Designing a minibinder against the putative septation protein SpoVG

A phenylalanine on a strand of SpoVG, a putative septation protein from Bacillota, lay beneath the first helix of a 93-residue minibinder, with charged side chains around the site. All structures and binding effects described here were computed, and none was measured.

Target sequence: MTITDIRVRKIYPTGKMRGIVSVTFDDEFVVHDIKVIEGQNGFFIAMPSRKTPEGEFKDICHPIKSEMRKMMQDAVLAAYDEAAKAQKEEENNQDQENESHTLEVDYEEE

Starting binder: QPPKSFAEMSPAEAEELAQYLKEKAYAIEVMELGEAADYVPEAEINRRVFRHFVRIARRKGYSARDATRALIRALRGKNPRLARAFARLLRQL

Predicted structure:
């Protein structure tokens, strides 16, 4: 199976859960709700999961082979990092422009 | 992901598997607790990792006890603290 598209659906600026990602395989199958997690030793991904009646989380789907798990993780984290950097640069540029006008509008509560 | 044969697991494979299972356990705590995930006791994390490992071993047709002994043996040199935690948990099976 080959990754043919990666869509970073959400980027959270704070907290341990940093993003939500969708991955398309072979232009035919999409997995939603892959999570980007900031761990104590770096970023990693978590597969979509559901909560059982006992309160545990179980993966809905997962890669079987280590090579596929690593390939998926590397690809998703690269896409996340690129998207997060682009969003941060856009926010910094907007903050600089807004700093020259920050005290004018009702919706900015500083 | 567990290796194909637990009996032939190298220390590097054991450490990789242990790291993978710790990441999964931590992700669960993040979904439950958010920022407080870092305050979960190590023993609780180790219990979740052990439960997950046992489930994987049984699904692949291995004795949980034998697979755990192989993991402990492989970890002893690089992660003796985790190896001891698994040895304690194994006695509770």
């Amino acid at each position: 199976m080959t990754i043919t598209d990666i869509r970073v659906r959400k980027i959270y600026p704070t907290g341990k859960m940093r993003g939500i990602v969708s991955v398309t395989f072979d232009d035919e199958f999409v997995v939603h709700d892959i999570k980007v997690i900031e761990g104590q030793n770096g970023f990693f991904i978590a597969m979509p999961s559901r909560k059982t009646p006992e309160g545990e989380f179980k993966d809905i789907c997962h890669p079987i082979k280590s090579e596929m798990r690593k390939m998926m993780q590397d690809a998703v984290l690269a896409a996340y990092d690129e998207a997060a950097k682009a969003q941060k640069e856009e926010e910094n540029n907007q903050d600089q422009e807004n700093e020259s006008h920050t005290l004018e509008v009702d919706y900015e509560e500083e | 992901q567990p290796p194909k044969s637990f009996a032939e697991m190298s220390p590097a494979e054991a450490e990789e598997l242990a790291q993978y299972l710790k990441e999964k356990a931590y992700a669960i705590e993040v979904m439950e607790l958010g920022e407080a995930a870092d305050y979960v006791p190590e023993a609780e994390i180790n219990r979740r990792v052990f439960r997950h490992f046992v489930r994987i071993a049984r699904r692949k047709g291995y004795s949980a006890r034998d697979a755990t002994r192989a993991l402990i043996r492989a970890l002893r040199g690089k992660n003796p603290r985790l190896a001891r935690a698994f040895a304690r948990l194994l006695r509770q099976l």

In the starting model, binder Glu23, Tyr26 and Ala27 converged on that residue, target Phe44. Each round edited the binder, starting from the best design so far and being compared with it.

Round 1. E23Y with I28V weakened predicted binding. In the binder's first helix, Glu23 had rested against target Phe44 and Ile28 against target Phe57. The variant could not be placed reliably, so neither the added ring nor the shortened side chain could be singled out.

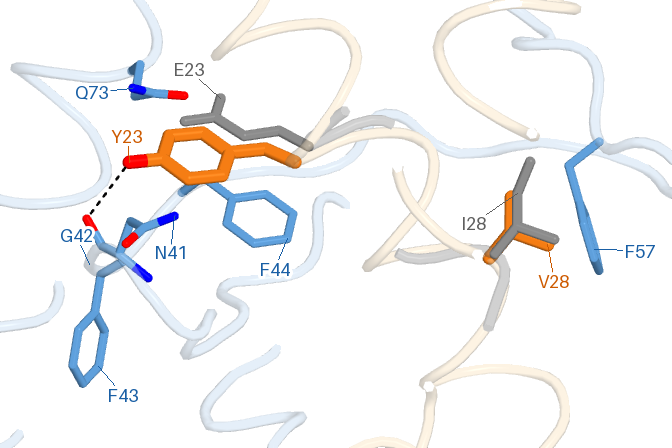
E23Y and I28V near target Phe44 and Phe57, with old side chains gray, new ones orange and target residues blue. Each close-up shows one of several predicted models, with close polar atoms joined by dashes; only those that persist from model to model count as bonds in the text.

Round 2. With G34F and E35D, predicted affinity fell. Binder Gly34, in a loop, had grazed target Lys16, while Glu35 in the second helix lay against target Gly15. No dependable binding mode emerged; replacing a flexible glycine may have strained the loop.

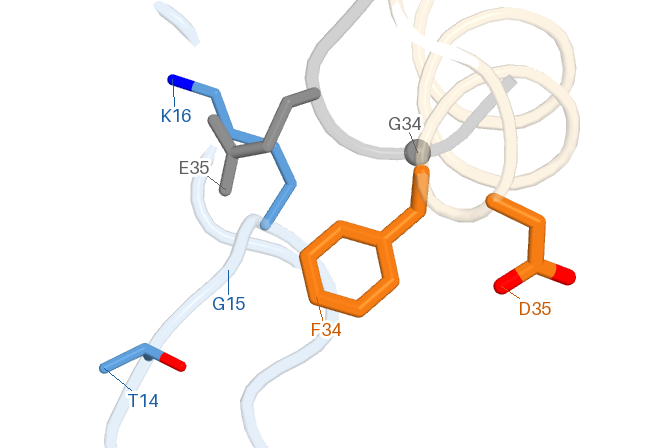
G34F and E35D, overlaid on the earlier pose, near target Gly15 and Lys16.

Round 3. R51H left predicted binding about the same. Arg51, in the binder's third helix, had formed a salt bridge with target Glu56, whereas histidine made no lasting contact. That bridge seemed dispensable, perhaps because binder Arg48 also paired with Glu56. The edit was not kept.

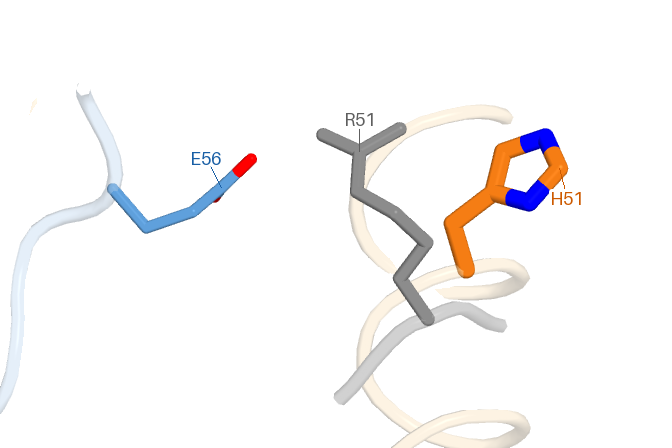
R51H beside target Glu56.

Round 4. The modelled interaction got weaker with Q1L and E23F. The binder's terminal Gln1 had hydrogen-bonded to the backbone of target Pro63 and Ile64, which a leucine side chain cannot do. Whether phenylalanine preserved the contact of binder Glu23 with target Phe44 was unclear, as the placement was uncertain.

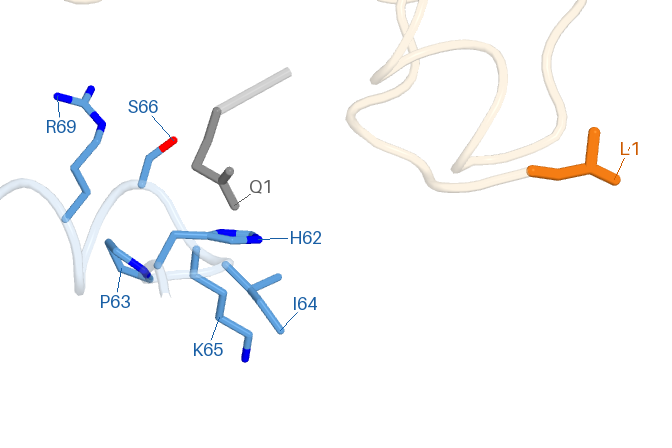
Q1L, overlaid on the earlier pose, near target Pro63 and Ile64.

Round 5. Y26K and E32I lowered predicted affinity and left the binder's position unsettled. Binder Tyr26 had covered target Ile37, Gly39 and Phe44, a nonpolar patch probably ill-suited to lysine. Binder Glu32 had touched target Phe57 and formed a salt bridge with target Lys51, a pairing unavailable to isoleucine.

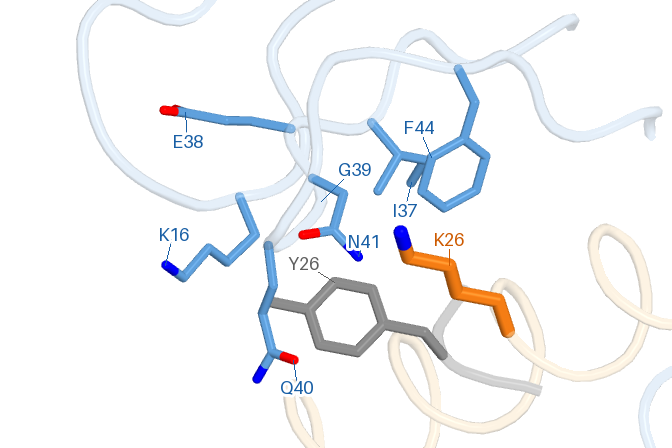
Y26K, overlaid on the earlier pose, near target Ile37, Gly39 and Phe44.

Round 6. Predicted binding was weaker for E23A with Y26L. Both edits shrank binder side chains that had met target Phe44, possibly leaving it less well covered, although the model was too uncertain to show this.

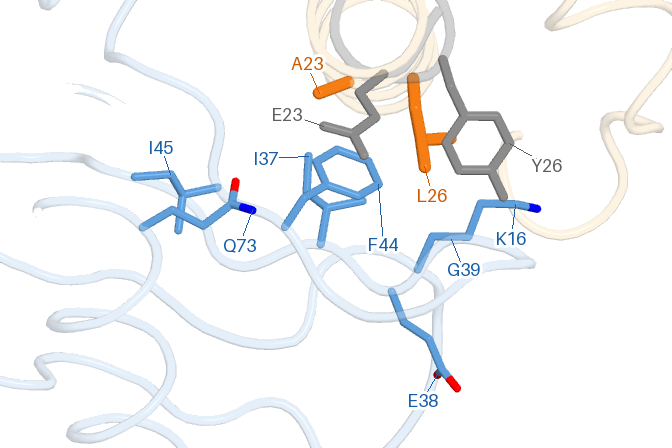
E23A and Y26L near target Ile37 and Phe44.

Round 7. E23I plus E35R was predicted to weaken binding, with no trustworthy arrangement of the complex. The edits removed two binder acids, beside target Phe44 and Gly15 respectively. The new arginine may have been repelled by nearby target Lys16.

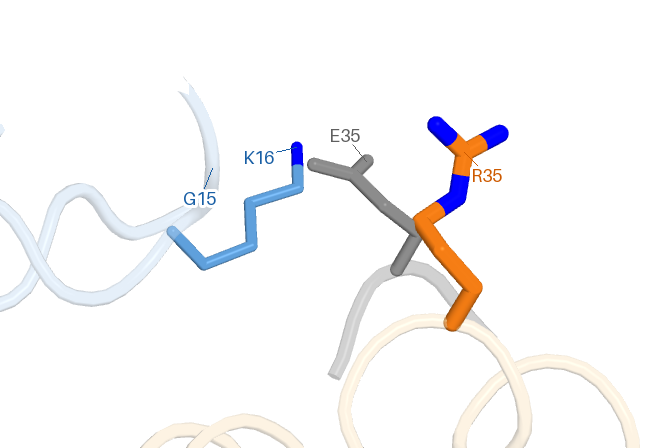
E35R, overlaid on the earlier pose, near target Gly15 and Lys16.

Round 8. After V30Y and D38E, predicted affinity was lower. Binder Val30 had nestled among target Lys16, Met17 and Ile37, where tyrosine might not fit. Asp38, in the binder's second helix, had made a salt bridge to target Lys16 and a hydrogen bond to target Gln40. Glutamate kept the charge with a longer reach, but its contacts were unresolved.

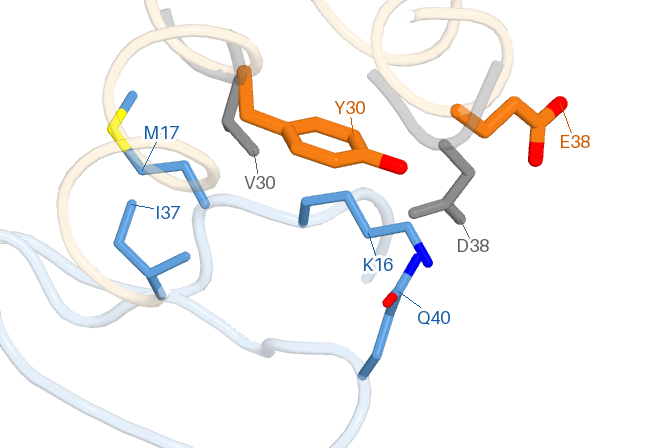
V30Y and D38E, overlaid on the earlier pose, near target Lys16, Met17, Ile37 and Gln40.

Round 9. A27I and R48F made the modelled interaction weaker and its geometry doubtful. Binder Ala27 had sat against target Phe44, perhaps too closely to allow a branched side chain. Phenylalanine could not replace the salt bridge from binder Arg48 to target Glu56.

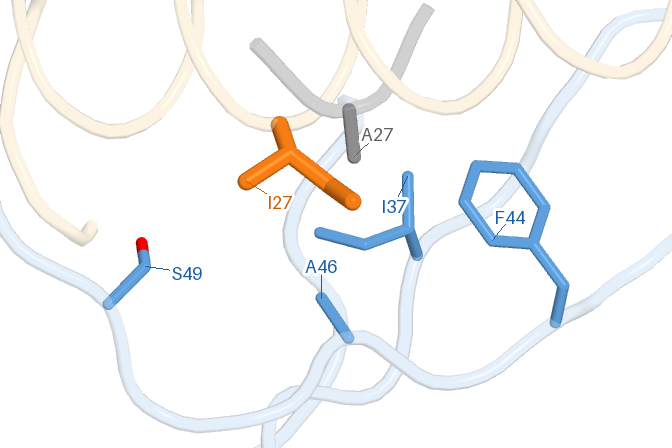
A27I near target Ile37, Phe44 and Ala46.

Round 10. Predicted affinity dropped with Q1E and V30F. The first edit put a charge on the binder residue that had bonded to the target backbone, and the second brought a ring to the spot beside target Met17. Crowding was again plausible, but no reliable structure supported it.

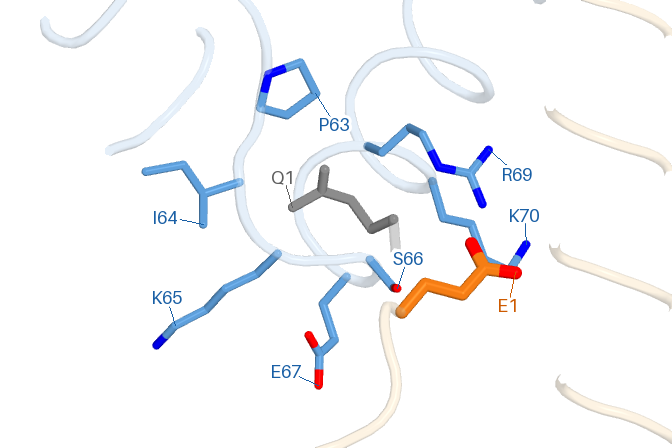
Q1E, overlaid on the earlier pose, near target Pro63 and Ile64.

Round 11. R48A together with R51N gave weaker predicted binding and no settled placement. Both binder arginines that had paired with target Glu56 were gone. Alongside round 3, this suggested that the acid needed a positive partner, or that Arg48 mattered more.

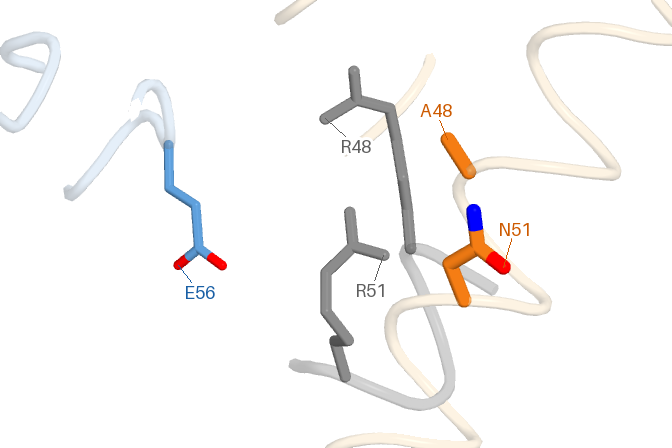
R48A and R51N beside target Glu56.

Round 12. With E23I and E32R, the modelled interaction weakened. Isoleucine again replaced the binder glutamate on target Phe44, while binder residue 32 took on the same charge as its former partner, target Lys51. Repulsion was possible, though the new contacts could not be established.

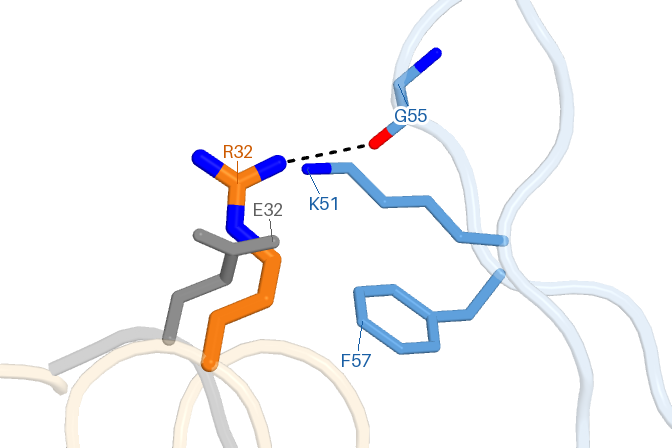
E32R near target Lys51 and Phe57.

Round 13. K24L alone was predicted to weaken binding. Lys24, in the binder's first helix, had formed a salt bridge with target Asp59, and the leucine variant found no convincing pose. As a lone edit, it pointed more directly to the value of that charge pair.

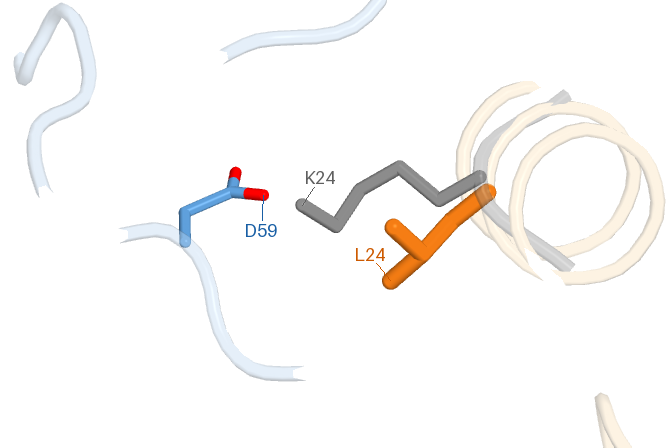
K24L beside target Asp59.

Round 14. V30Q and D38Y reduced predicted affinity, leaving the complex poorly defined. Glutamine brought a polar group to the binder position facing target Met17 and Ile37, and tyrosine removed the charge that had paired with target Lys16. Either could have been responsible.

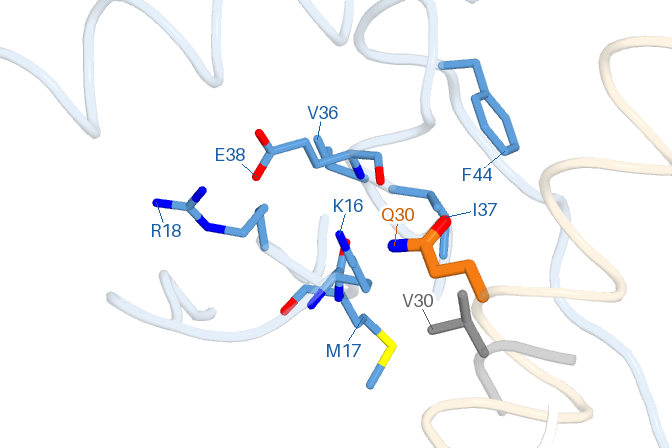
V30Q, overlaid on the earlier pose, near target Lys16, Met17 and Ile37.

Round 15. K22H made predicted binding much stronger. Lys22, in the binder's first helix, had lacked a stable contact, but histidine lay against target Gln40 and hydrogen-bonded to it. Binder Tyr26 and Asn46 also engaged Gln40, and binder Leu75 reached target Asn41. The salt bridge from binder Glu16 to target Arg69 disappeared, as did the contact of binder Val30 with target Ile37. The compact polar ring appeared to anchor this target loop, and the variant became the best design so far.

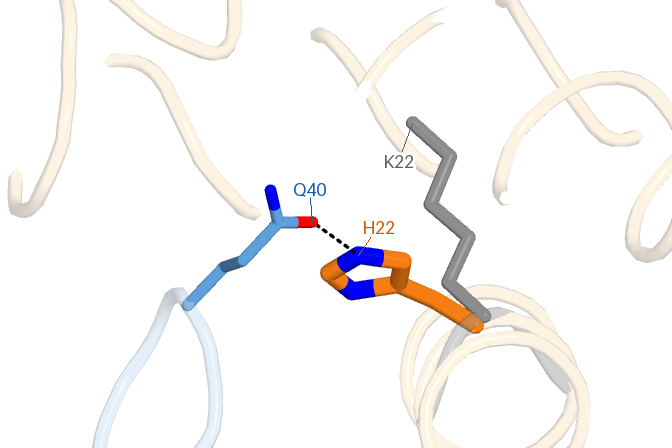
K22H beside target Gln40.

Round 16. Y20F and E23K made predicted binding much weaker, with no credible placement. Binder Tyr20, which had leaned on target Arg69, lost its hydroxyl, and the binder residue over target Phe44 reversed its charge. Every replacement of Glu23 had accompanied a predicted loss, though always with a second edit.

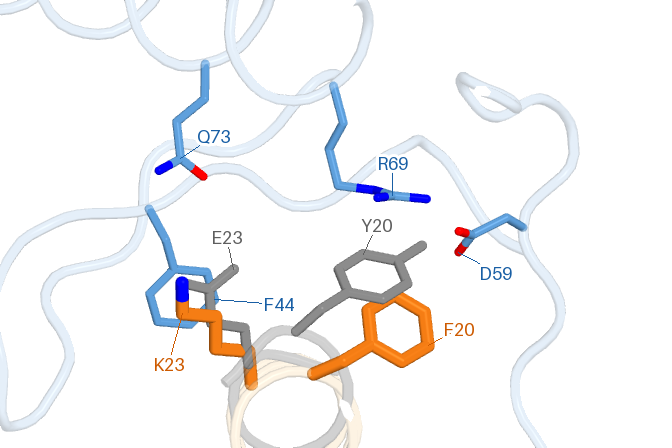
Y20F and E23K near target Phe44 and Arg69.

Round 17. Predicted affinity rose with Y26F and H52N, and both were carried forward. Binder Phe26 kept the tyrosine's contacts with target Ile37, Gly39, Gln40 and Phe44 and added target Lys16. Residue 52, in the binder's third helix, had no persistent target contact before or after. A ring without a hydroxyl may have suited the patch better, but the edits were not separated.

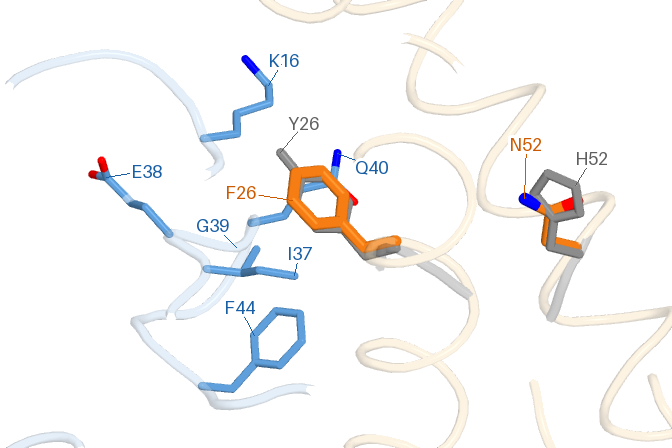
Y26F and H52N, with target Lys16, Ile37, Gly39, Gln40 and Phe44.

Round 18. Predicted affinity was higher with I28D and E29F, and both were kept. Binder Asp28 touched target Phe57 as isoleucine had, while binder Glu32 lost that contact. Binder Glu29 had made no regular contact, whereas Phe29 lay against target Lys16, plausibly along its hydrocarbon stem. The contacts did not explain any benefit from aspartate, and neither edit was tested alone.

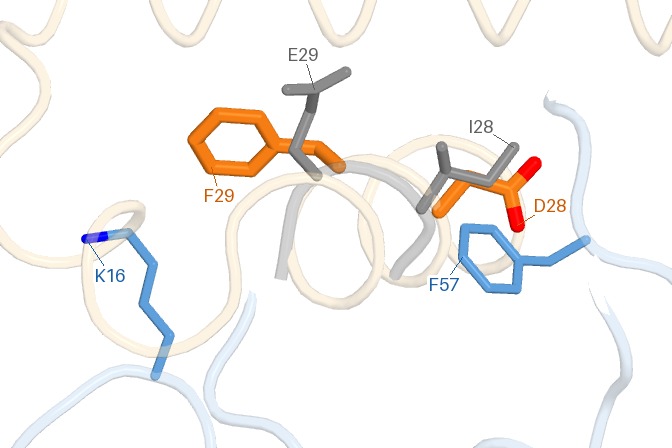
I28D and E29F near target Lys16 and Phe57.

The best design overall carried K22H, Y26F, I28D, E29F and H52N. Its interface was modelled with confidence, and its predicted binding was much stronger than at the start.

Final binder: QPPKSFAEMSPAEAEELAQYLHEKAFADFVMELGEAADYVPEAEINRRVFRNFVRIARRKGYSARDATRALIRALRGKNPRLARAFARLLRQL

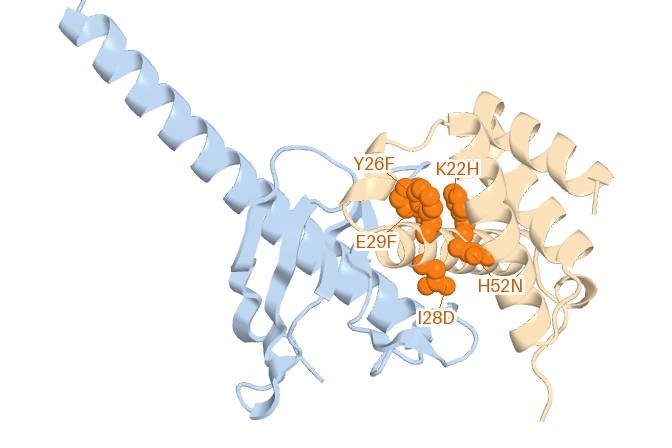
The final complex, with the target pale blue, the binder pale orange and side chains changed from the start as orange spheres.

The predictions favored a binder whose first helix covered the target's strands and gripped the neighboring loops. The clearest preference was for histidine at binder position 22, hydrogen-bonded to target Gln40, which binder Asn46, Asn79 and Leu82 also engaged. With less direct evidence, they favored aromatic rings at binder positions 26 and 29, the first over target Ile37 and Phe44 and both against target Lys16. Compact binder Ala27 and Val30, and Met31 against target Met17, Lys35 and Phe57, completed the packing.

Around this core, the models favored complementary charges: binder Lys24 for target Asp59, binder Asp38 for target Lys16, and arginines for target Glu56, supplied in the final model by binder Arg55 and Arg59. The main edit to avoid was trading Lys24 for leucine. Paired edits also argued, more tentatively, against replacing binder Glu23, losing the ring at position 26, enlarging positions 27 or 30, or removing both Arg48 and Arg51.